# Side-chain chemistry of a helical minibinder on an aldolase surface

A site built mostly from loops poses a mixed chemical problem: exposed backbone groups and charged side chains lie beside small nonpolar patches, and a binder must accommodate them all. Here a 64-residue minibinder addresses such a site on 2-dehydro-3-deoxy-phosphogluconate aldolase. All structures and changes in binding come from computation, and none is measured.

Target sequence: MNEILQKIQKIGIVPVIKLDDAKDAKPLAKALCEGGLPCAEVTFRTACAAEAIKIMSTEFPEMLVGAGTVLTTQQVDEAVEAGAKFIVSPGLNPKVVKYCVDKGIPVTPGTTNPSDIEQAIELGLDVVKFFPAEAAGGLNMIKSMAAPYVNMKFMPTGGINASNLTSYLDFPKIIACGGSWMVNDALVKAGKFDEITRLTKEAVTNMLGFEVRHVGINAANETEADATATAFEKMFGFEKKVGSSSIFAGLGVEVMKTPYLGAHGHIAVATNYIERAKFHLEMQGFKFDEATAKRDDKGTLKAIYFEGELSGFAVHLVQK

Starting binder: DFYREAASIYRRRYRIRRAFAAAGAGGSEDLREKRAEAERWIQRQTARLERDYRRTNPDFRGLR

Predicted complex (target, then binder):
């Protein structure tokens, strides 16, 4: 999978933007970046699309800007000249797709059926847009197409919002979703960029689904750990479950059988998508202790500690 | 504050080493590994703390 598309997968949501006026490009890009989505698909449905892409890509160099509704090879050239890093089209035009592939430009053409997927495979693609996602059969259609085309991955767009985002992203063959609920046309025209920032933060928070999972207590030894867990069971009915290195009292209290990470113990925070969570937190400047990474036998990240402590607590992410 | 964090590191090292000594030769391999993980993490915390402090204190020789 292309490096640009790998970054999109870590971001998880691609804002789809229609701009009528290039003057809005800068405040919109600022709002999206501050909101935690440093990416955009700027559609070629308006005359200022190329200018908007140029403003966003030059003034926000860390922002991943692409072009949507690209229907011709001339529009591909215009978008790339303006700074677009990827091309999106509503359908699959073999001439446009081949042009992008031959020039090494990432492209995700819209697809809705097996014949579209087979054409994309022939053109050398391993990621396609699924569009218009809800109208074309949604997640069920994507799962049906993914079964015979085992190496194909999808970017659904069309009808995606806060209520269905995670249902799509929970399917491993979906790398990211396109949507506009945080950047709707009315907000942009009204100049409500602070609201766009808020909705963008909300979209990221909703995607990642952070939830305190448990608190870790550092007992001095196994006898103290057992006594502590037994006390929680007696006081609150938190069923004791004895493990090799710790004893849980219910799901929310983990008592370590020996002093462990954190001066006061540790806090586990669960997330829907640990790789995306890690990426987003790193963009905000938080650092992880890579030596603490726990991976399954397939190399999939399951847990990782932040670097350092928060008021004496070691903090780690865990995959839901 | 550097010295407050350094004191916290020393207290944690003491607790880990005391637990290690109390466990003796018959202790669980899982628990030995947990103590080793904790000690390595403290070493990384110490290195980070010293590195940050050295940026404004170039003659600093490290914690003892």
């Amino acid at each position: 999978m292309n490096e640009i598309l790998q970054k999109i997968q870590k971001i998880g949501i691609v804002p789809v933007i229609k701009l009528d006026d290039a003057k809005d490009a800068k405040p919109l890009a600022k709002a999206l970046c501050e909101g935690g989505l440093p990416c955009a698909e700027v559609t070629f449905r308006t005359a200022c699309a190329a200018e908007a892409i140029k403003i966003m890509s030059t003034e926000f160099p860390e922002m991943l800007v692409g072009a949507g509704t690209v229907l011709t090879t001339q529009q591909v050239d215009e978008a790339v000249e303006a700074g677009a890093k990827f091309i999106v089209s509503p359908g699959l035009n073999p001439k446009v797709v081949k042009y992008c592939v031959d020039k090494g430009i990432p492209v995700t053409p819209g697809t809705t059926n097996p014949s579209d997927i087979e054409q994309a495979i022939e053109l050398g693609l391993d990621v396609v847009k699924f569009f218009p996602a809800e109208a074309a059969g949604g997640l069920n259609m994507i799962k049906s197409m993914a079964a015979p085309y085992v190496n194909m991955k999808f970017m659904p767009t069309g009808g995606i919002n806060a209520s269905n985002l995670t249902s799509y992203l929970d399917f491993p063959k979906i790398i990211a979703c396109g949507g506009s609920w945080m950047v709707n046309d009315a907000l942009v025209k009204a100049g409500k960029f602070d609201e766009i920032t808020r909705l963008t933060k909300e979209a990221v928070t909703n995607m990642l689904g952070f939830e305190v999972r448990h608190v870790g207590i550092n007992a001095a030894n196994e006898t103290e750990a057992d006594a502590t867990a037994t006390a929680f069971e007696k006081m609150f009915g938190f069923e004791k479950k004895v493990g090799s290195s710790s004893i849980f009292a219910g799901l929310g209290v983990e008592v370590m059988k020996t002093p462990y990470l954190g001066a006061h113990g540790h806090i586990a925070v669960a997330t829907n998508y640990i790789e995306r969570a890690k990426f987003h937190l790193e963009m905000q400047g938080f650092k992880f202790d890579e030596a603490t990474a726990k991976r399954d036998d397939k190399g999939t990240l399951k847990a990782i500690y932040f670097e350092g402590e928060l008021s004496g607590f070691a903090v780690h992410l865990v995959q839901k | 504050d550097f010295y407050r964090e350094a004191a916290s590191i020393y207290r944690r090292r003491y607790r880990i080493r005391r637990a290690f000594a109390a466990a003796g030769a018959g202790g669980s391999e899982d628990l030995r590994e947990k103590r080793a993980e904790a000690e390595r993490w403290i070493q990384r915390q110490t290195a980070r703390l010293e590195r940050d402090y050295r940026r404004t204190n170039p003659d600093f020789r490290g914690l003892r």

Each mutant is built on and compared with the working design, the best binder so far.

## Helix 2 and the surface around target Tyr260

Taken as a set, Arg12His/Lys34Tyr/Ala38Trp/Trp41Tyr is predicted to disfavor binding. In the starting binder, Arg12 forms a salt bridge with target Glu309, Lys34 and Ala38 lie against target Tyr260, and Trp41 hydrogen-bonds to target Asp289. The mutant cannot be placed reliably, so crowding of Tyr260 by the new rings is only a conjecture.

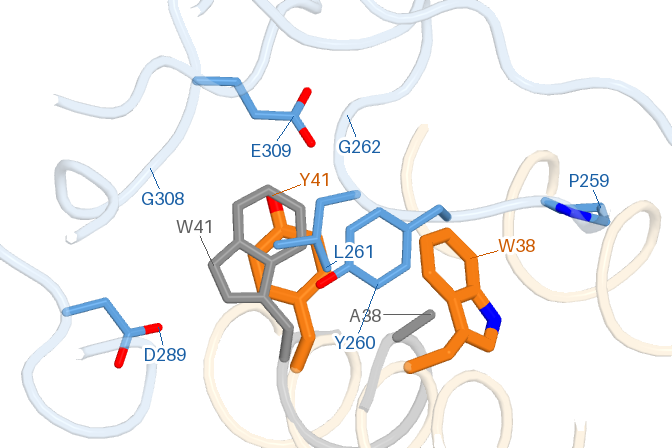
Trp41Tyr and Ala38Trp overlaid on the earlier pose, with old side chains gray, new ones orange, and target residues, including Tyr260, Leu261 and Asp289, blue. Each close-up shows one of several predicted models, with close polar atoms joined by dashes; the text counts only contacts that most of the models share.

Computationally, the binder carrying Leu31Tyr/Glu37Tyr binds much less favorably than the working design. Binder Leu31 ordinarily nestles among target Glu222, Ser245 and Lys257, while Glu37 hydrogen-bonds to target Tyr260 and pairs with Lys294. No dependable pose emerges; added bulk, the lost charge, or both may be responsible.

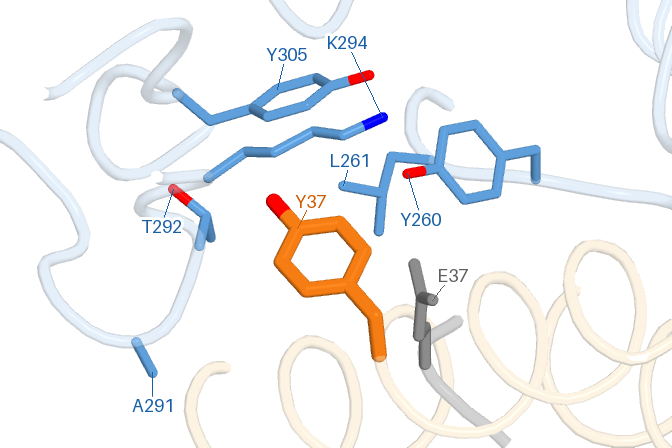
Glu37Tyr beside target Tyr260, Lys294 and Tyr305.

The predicted binding outcome for Arg48Asp, relative to the working design, is a loss. Binder Arg48 rests against target Glu307. Although the mutant's position is uncertain, a short carboxylate plausibly suits that acidic neighbor less well than a long cation.

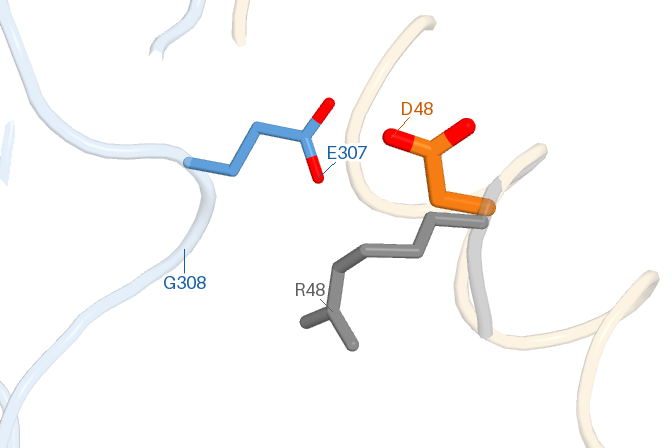
Arg48Asp beside target Glu307 and Gly308.

Ala38Lys/Arg48Tyr is expected to weaken the complex greatly. It puts a long, charged chain where the binder's alanine meets target Tyr260, and again removes the cation beside target Glu307. Either could matter, and no reliable structure distinguishes them.

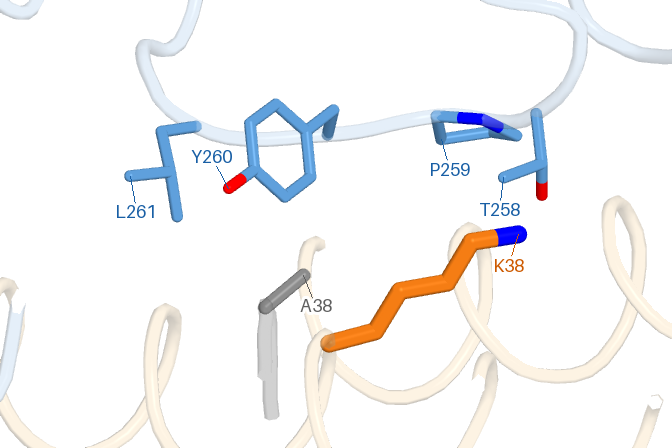
Ala38Lys overlaid on the earlier pose near target Pro259, Tyr260 and Leu261.

Taken on its own, Glu39Leu appears to favor binding in the model. Neither residue at binder position 39 touches the target consistently, although binder Gln45 gains packing against target Glu309. The contacts do not readily explain the gain; leucine's preference for helices might contribute. Leu39 enters the working design.

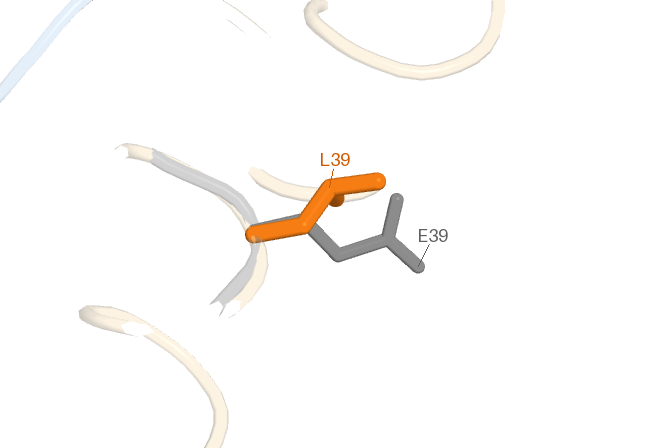
Glu39Leu, with no target residue close enough to draw.

In the calculation, the binder carrying Leu31Gly/Arg35Lys/Glu37Asp/Trp41Tyr binds far less favorably than the working design. Beforehand, binder Arg35 and Glu37 hydrogen-bond to target Thr258 and Tyr260, respectively, and Trp41 lies among target residues including Leu261, Tyr305 and Ala314. The mutant has no well-defined placement. Every replacement is smaller, suggesting lost reach and packing, and glycine may also loosen the helix.

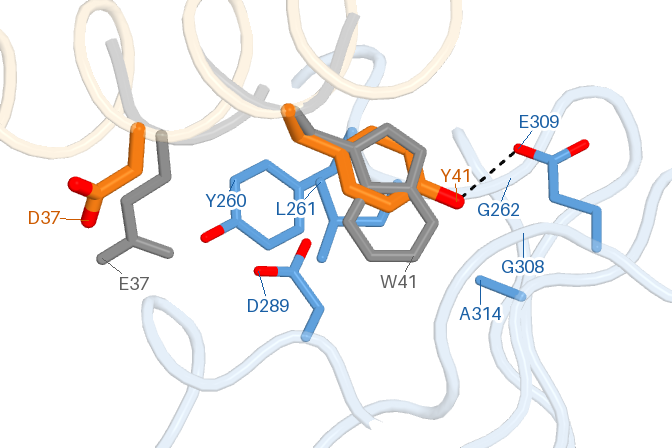
Trp41Tyr and Glu37Asp near target Tyr260, Leu261 and Asp289.

## Both helices and the loop carrying target Pro259

Against the working design, the computed outcome for Arg12Ser/Arg15Met/Lys34Leu/Arg35His is a large loss. The binder's arginines supply a salt bridge to target Glu309 and hydrogen bonds to the Asn218 backbone and Thr258. Stripping these long donors and their charge may be costly, but the mutant's geometry is unresolved and no single mutation can be blamed.

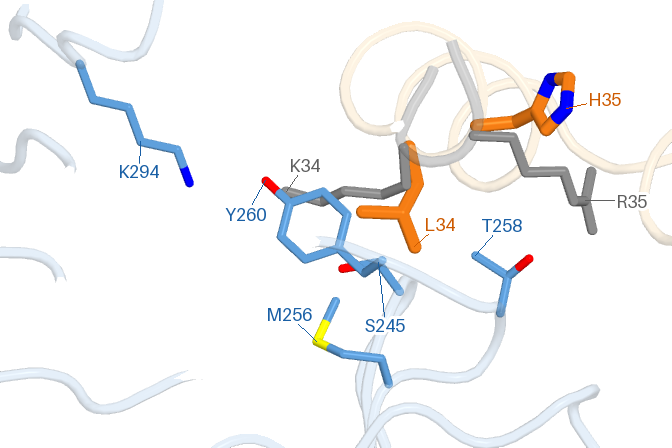
Lys34Leu and Arg35His overlaid on the earlier pose near target Met256, Thr258 and Tyr260.

Ile16Val/Ala19Tyr is expected to weaken the complex substantially. Binder Ile16 only grazes target Pro259, whereas Ala19 sits against its ring. Tyrosine may not fit where a methyl group does, though there is no trustworthy pose to confirm this.

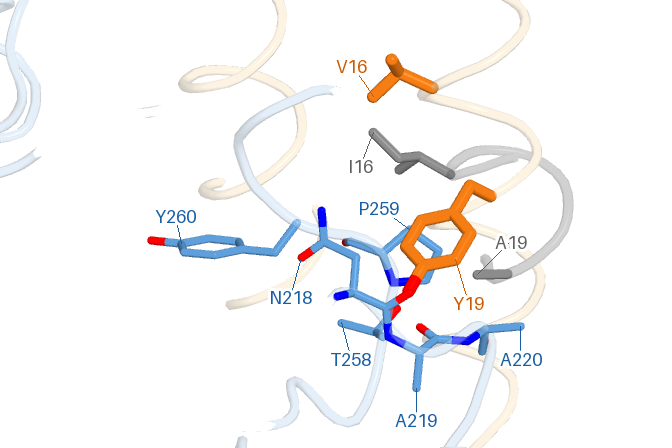
Ala19Tyr and Ile16Val overlaid on the earlier pose near target Asn218, Ala220 and Pro259.

Taken together, Leu31Ser/Lys34Asp/Arg35Ser/Arg48Gln is predicted to disfavor binding strongly. The original side chains span the target from Glu222 and Ser245, through Thr258 and Tyr260, to Glu307. Binder Asp34 could relieve the repulsion between Lys34 and target Lys294, but the mutant cannot be positioned with confidence. Lost packing and positive charge may outweigh any such relief.

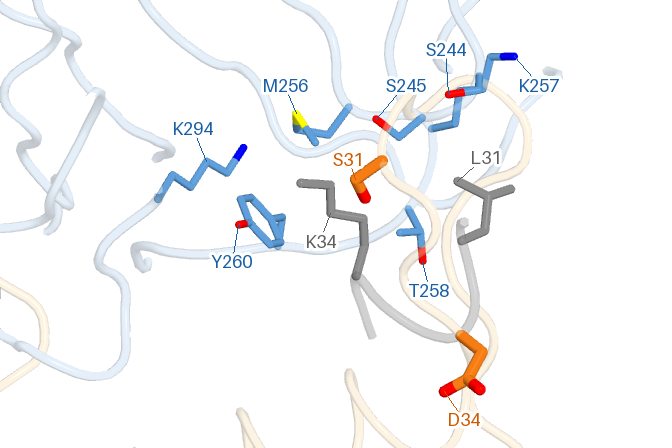
Lys34Asp and Leu31Ser overlaid on the earlier pose near target Ser245, Lys257 and Lys294.

Computationally, the binder carrying Arg12Gln/Ile16Val binds more favorably than the working design. Binder position 12 trades its salt bridge with target Glu309 for a hydrogen bond to the Tyr260 backbone, and touches Gly262 as well as Ala263. Val16 still only brushes target Pro259, while binder Gln45 shifts its hydrogen bond from target Glu309 to the Gly308 backbone. A neutral amide at 12 plausibly suits this exposed loop, although neither mutation is isolated. Both are retained, and the tolerance of Val16 points to Ala19Tyr as the likelier cause of that earlier pair's loss.

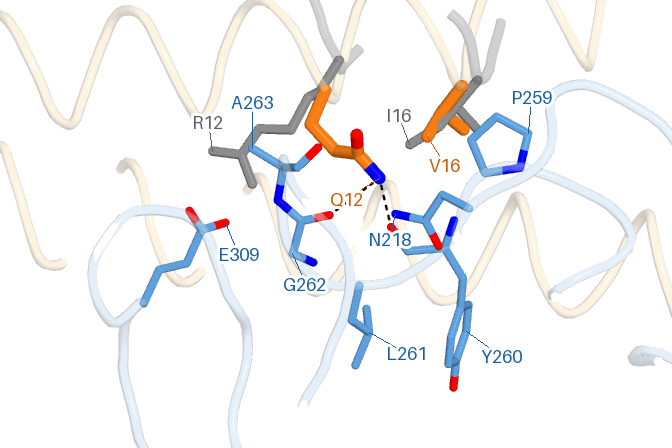
Arg12Gln and Ile16Val beside target Pro259, Tyr260, Ala263 and Glu309.

The predicted outcome for Arg15Tyr/Lys34Arg, compared with the working design, is a large loss. Binder Arg15 hydrogen-bonds to the target Asn218 backbone and lies along Pro259, while Lys34 contacts target Ser245 and Tyr260. Since Lys34Arg preserves charge, suspicion falls on Arg15Tyr, but the mutant yields no reliable arrangement and both may contribute.

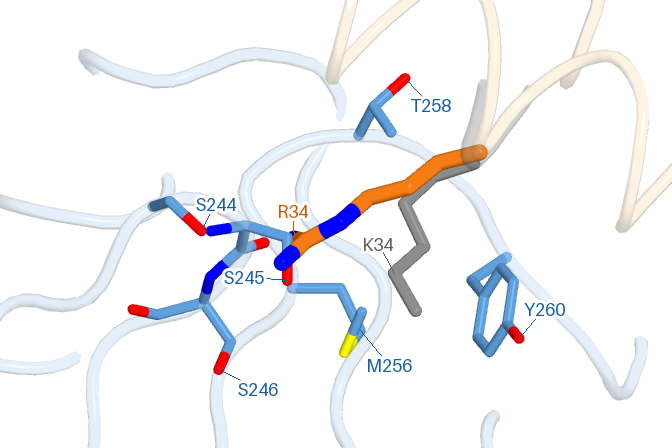
Lys34Arg overlaid on the earlier pose near target Ser245, Met256 and Tyr260.

## The periphery and the acidic edge around target Glu309

Glu5Arg/Arg55Lys is expected to strengthen the complex. Neither binder position makes a persistent target contact before or after, and binder Gln45 loses its hydrogen bond to the target Gly308 backbone, so the contacts leave the gain unexplained. Charge reversal at position 5 might improve longer-range attraction to the acidic edge. Both mutations are carried forward.

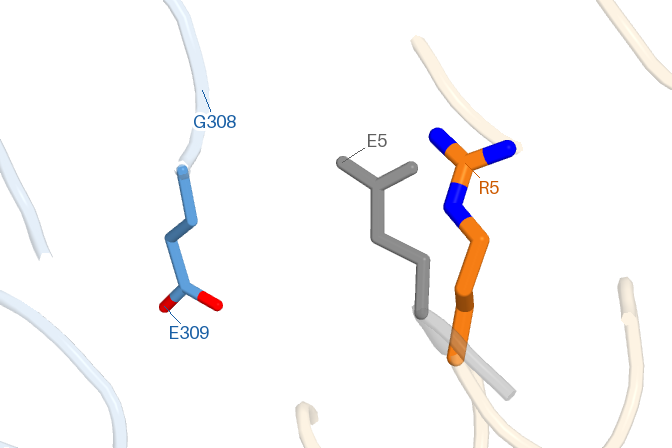
Glu5Arg with target Gly308 and Glu309.

Taken on its own, Gln45Glu appears to disfavor modelled binding. The binder's amide hydrogen-bonds to target Glu309, whereas the carboxylate bonds to the Gly308 backbone. Binder Gln12 also switches from target Glu309 to the Tyr260 backbone, and Trp41 loses contact with target Gly262. Replacing a donor with a negative charge among acidic residues may account for the loss.

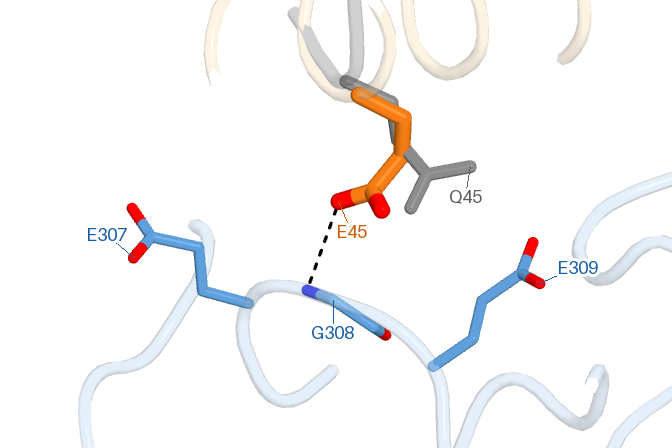
Gln45Glu beside target Glu307, Gly308 and Glu309.

Computationally, the binder carrying Asp59Gly binds comparably to the working design. This binder loop position stays clear of steady target contact with either residue. Binder Trp41 exchanges target Gly262 and Glu309 for Asp289, Thr292 and Gly308 as packing partners, apparently without net benefit. The working design is unchanged.

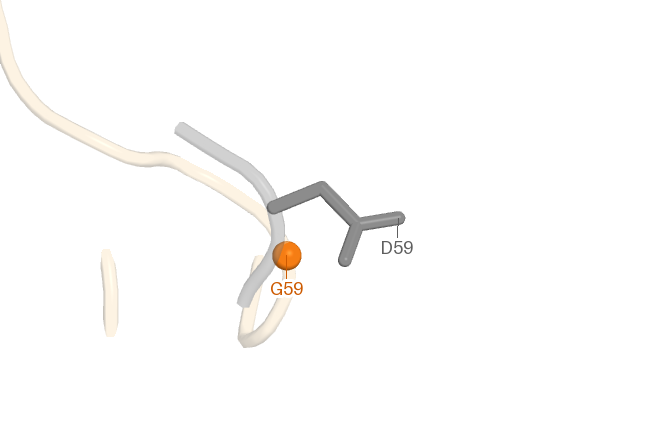
Asp59Gly, with no target residue near enough to show.

The predicted binding outcome for Ile9Leu/Tyr14Arg/Gln45Glu/Asp59Gly, relative to the working design, is a gain. Binder positions 9, 14 and 59 have no lasting target contacts in either form. Binder Glu45 again exchanges target Glu309 for the Gly308 backbone, here near the like-charged Asp289, and binder Gln12 gains a hydrogen bond to the target Ala263 backbone. Because Gln45Glu alone is unfavorable and Asp59Gly neutral, the benefit may come from Ile9Leu, Tyr14Arg or the combination. All four are kept.

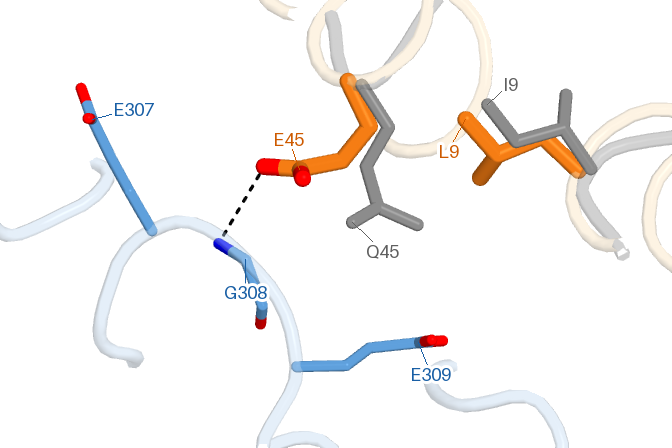
Gln45Glu and Ile9Leu with target Glu307, Gly308 and Glu309.

Trp41Asn is expected to weaken the complex severely. The binder's indole lies against target Leu261 and Glu309, and without it no credible pose is found. A small polar amide probably cannot replace that broad packing surface.

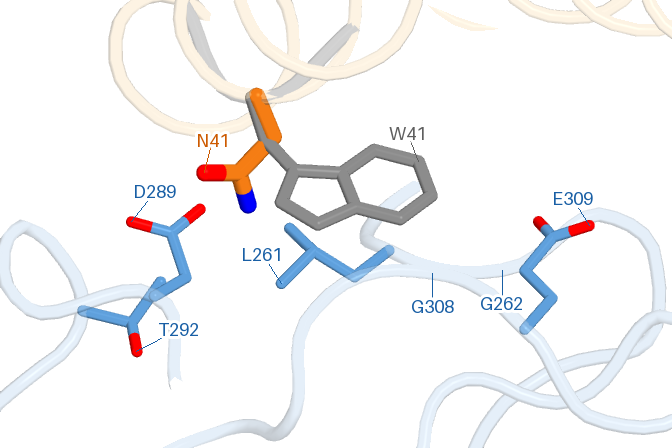
Trp41Asn overlaid on the earlier pose near target Leu261, Asp289 and Glu309.

## The interface as a whole

The best design carries Glu5Arg/Ile9Leu/Arg12Gln/Tyr14Arg/Ile16Val/Glu39Leu/Gln45Glu/Arg55Lys/Asp59Gly. It is predicted to bind far better than the start, with a confidently modelled interface.

Final binder: DFYRRAASLYRQRRRVRRAFAAAGAGGSEDLREKRAEALRWIQRETARLERDYRKTNPGFRGLR

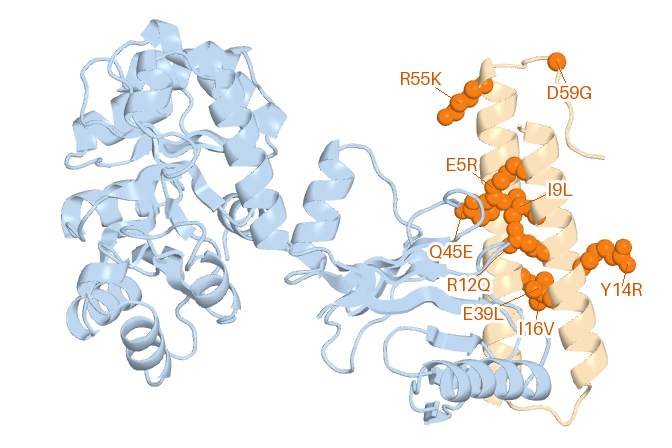
The final complex, with the target pale blue, the binder pale orange, and side chains that differ from the start as orange spheres.

The predictions favor a large aromatic side chain at binder position 41, against target Leu261, and a long cation at 48, which in the final model forms a salt bridge with target Glu307. Single mutations support both. Combined mutants argue less directly for keeping binder Arg15 and Arg35 as hydrogen-bond donors to target Asn218 and Thr258, Leu31 and Lys34 for packing around target Ser245, and Glu37 for target Tyr260 and Lys294. They also suggest keeping binder Ala19 and Ala38 small where they meet target Pro259 and Tyr260.

The predicted gains lie around this core. They come with leucine at binder position 39 and, within combinations, glutamine at 12 beside the target's loop backbone and arginines at the peripheral positions 5 and 14. The predictions disfavor shrinking Trp41 to asparagine, introducing an acid alone at 45 or 48, and combinations that enlarge the contacting alanines or replace several core side chains at once.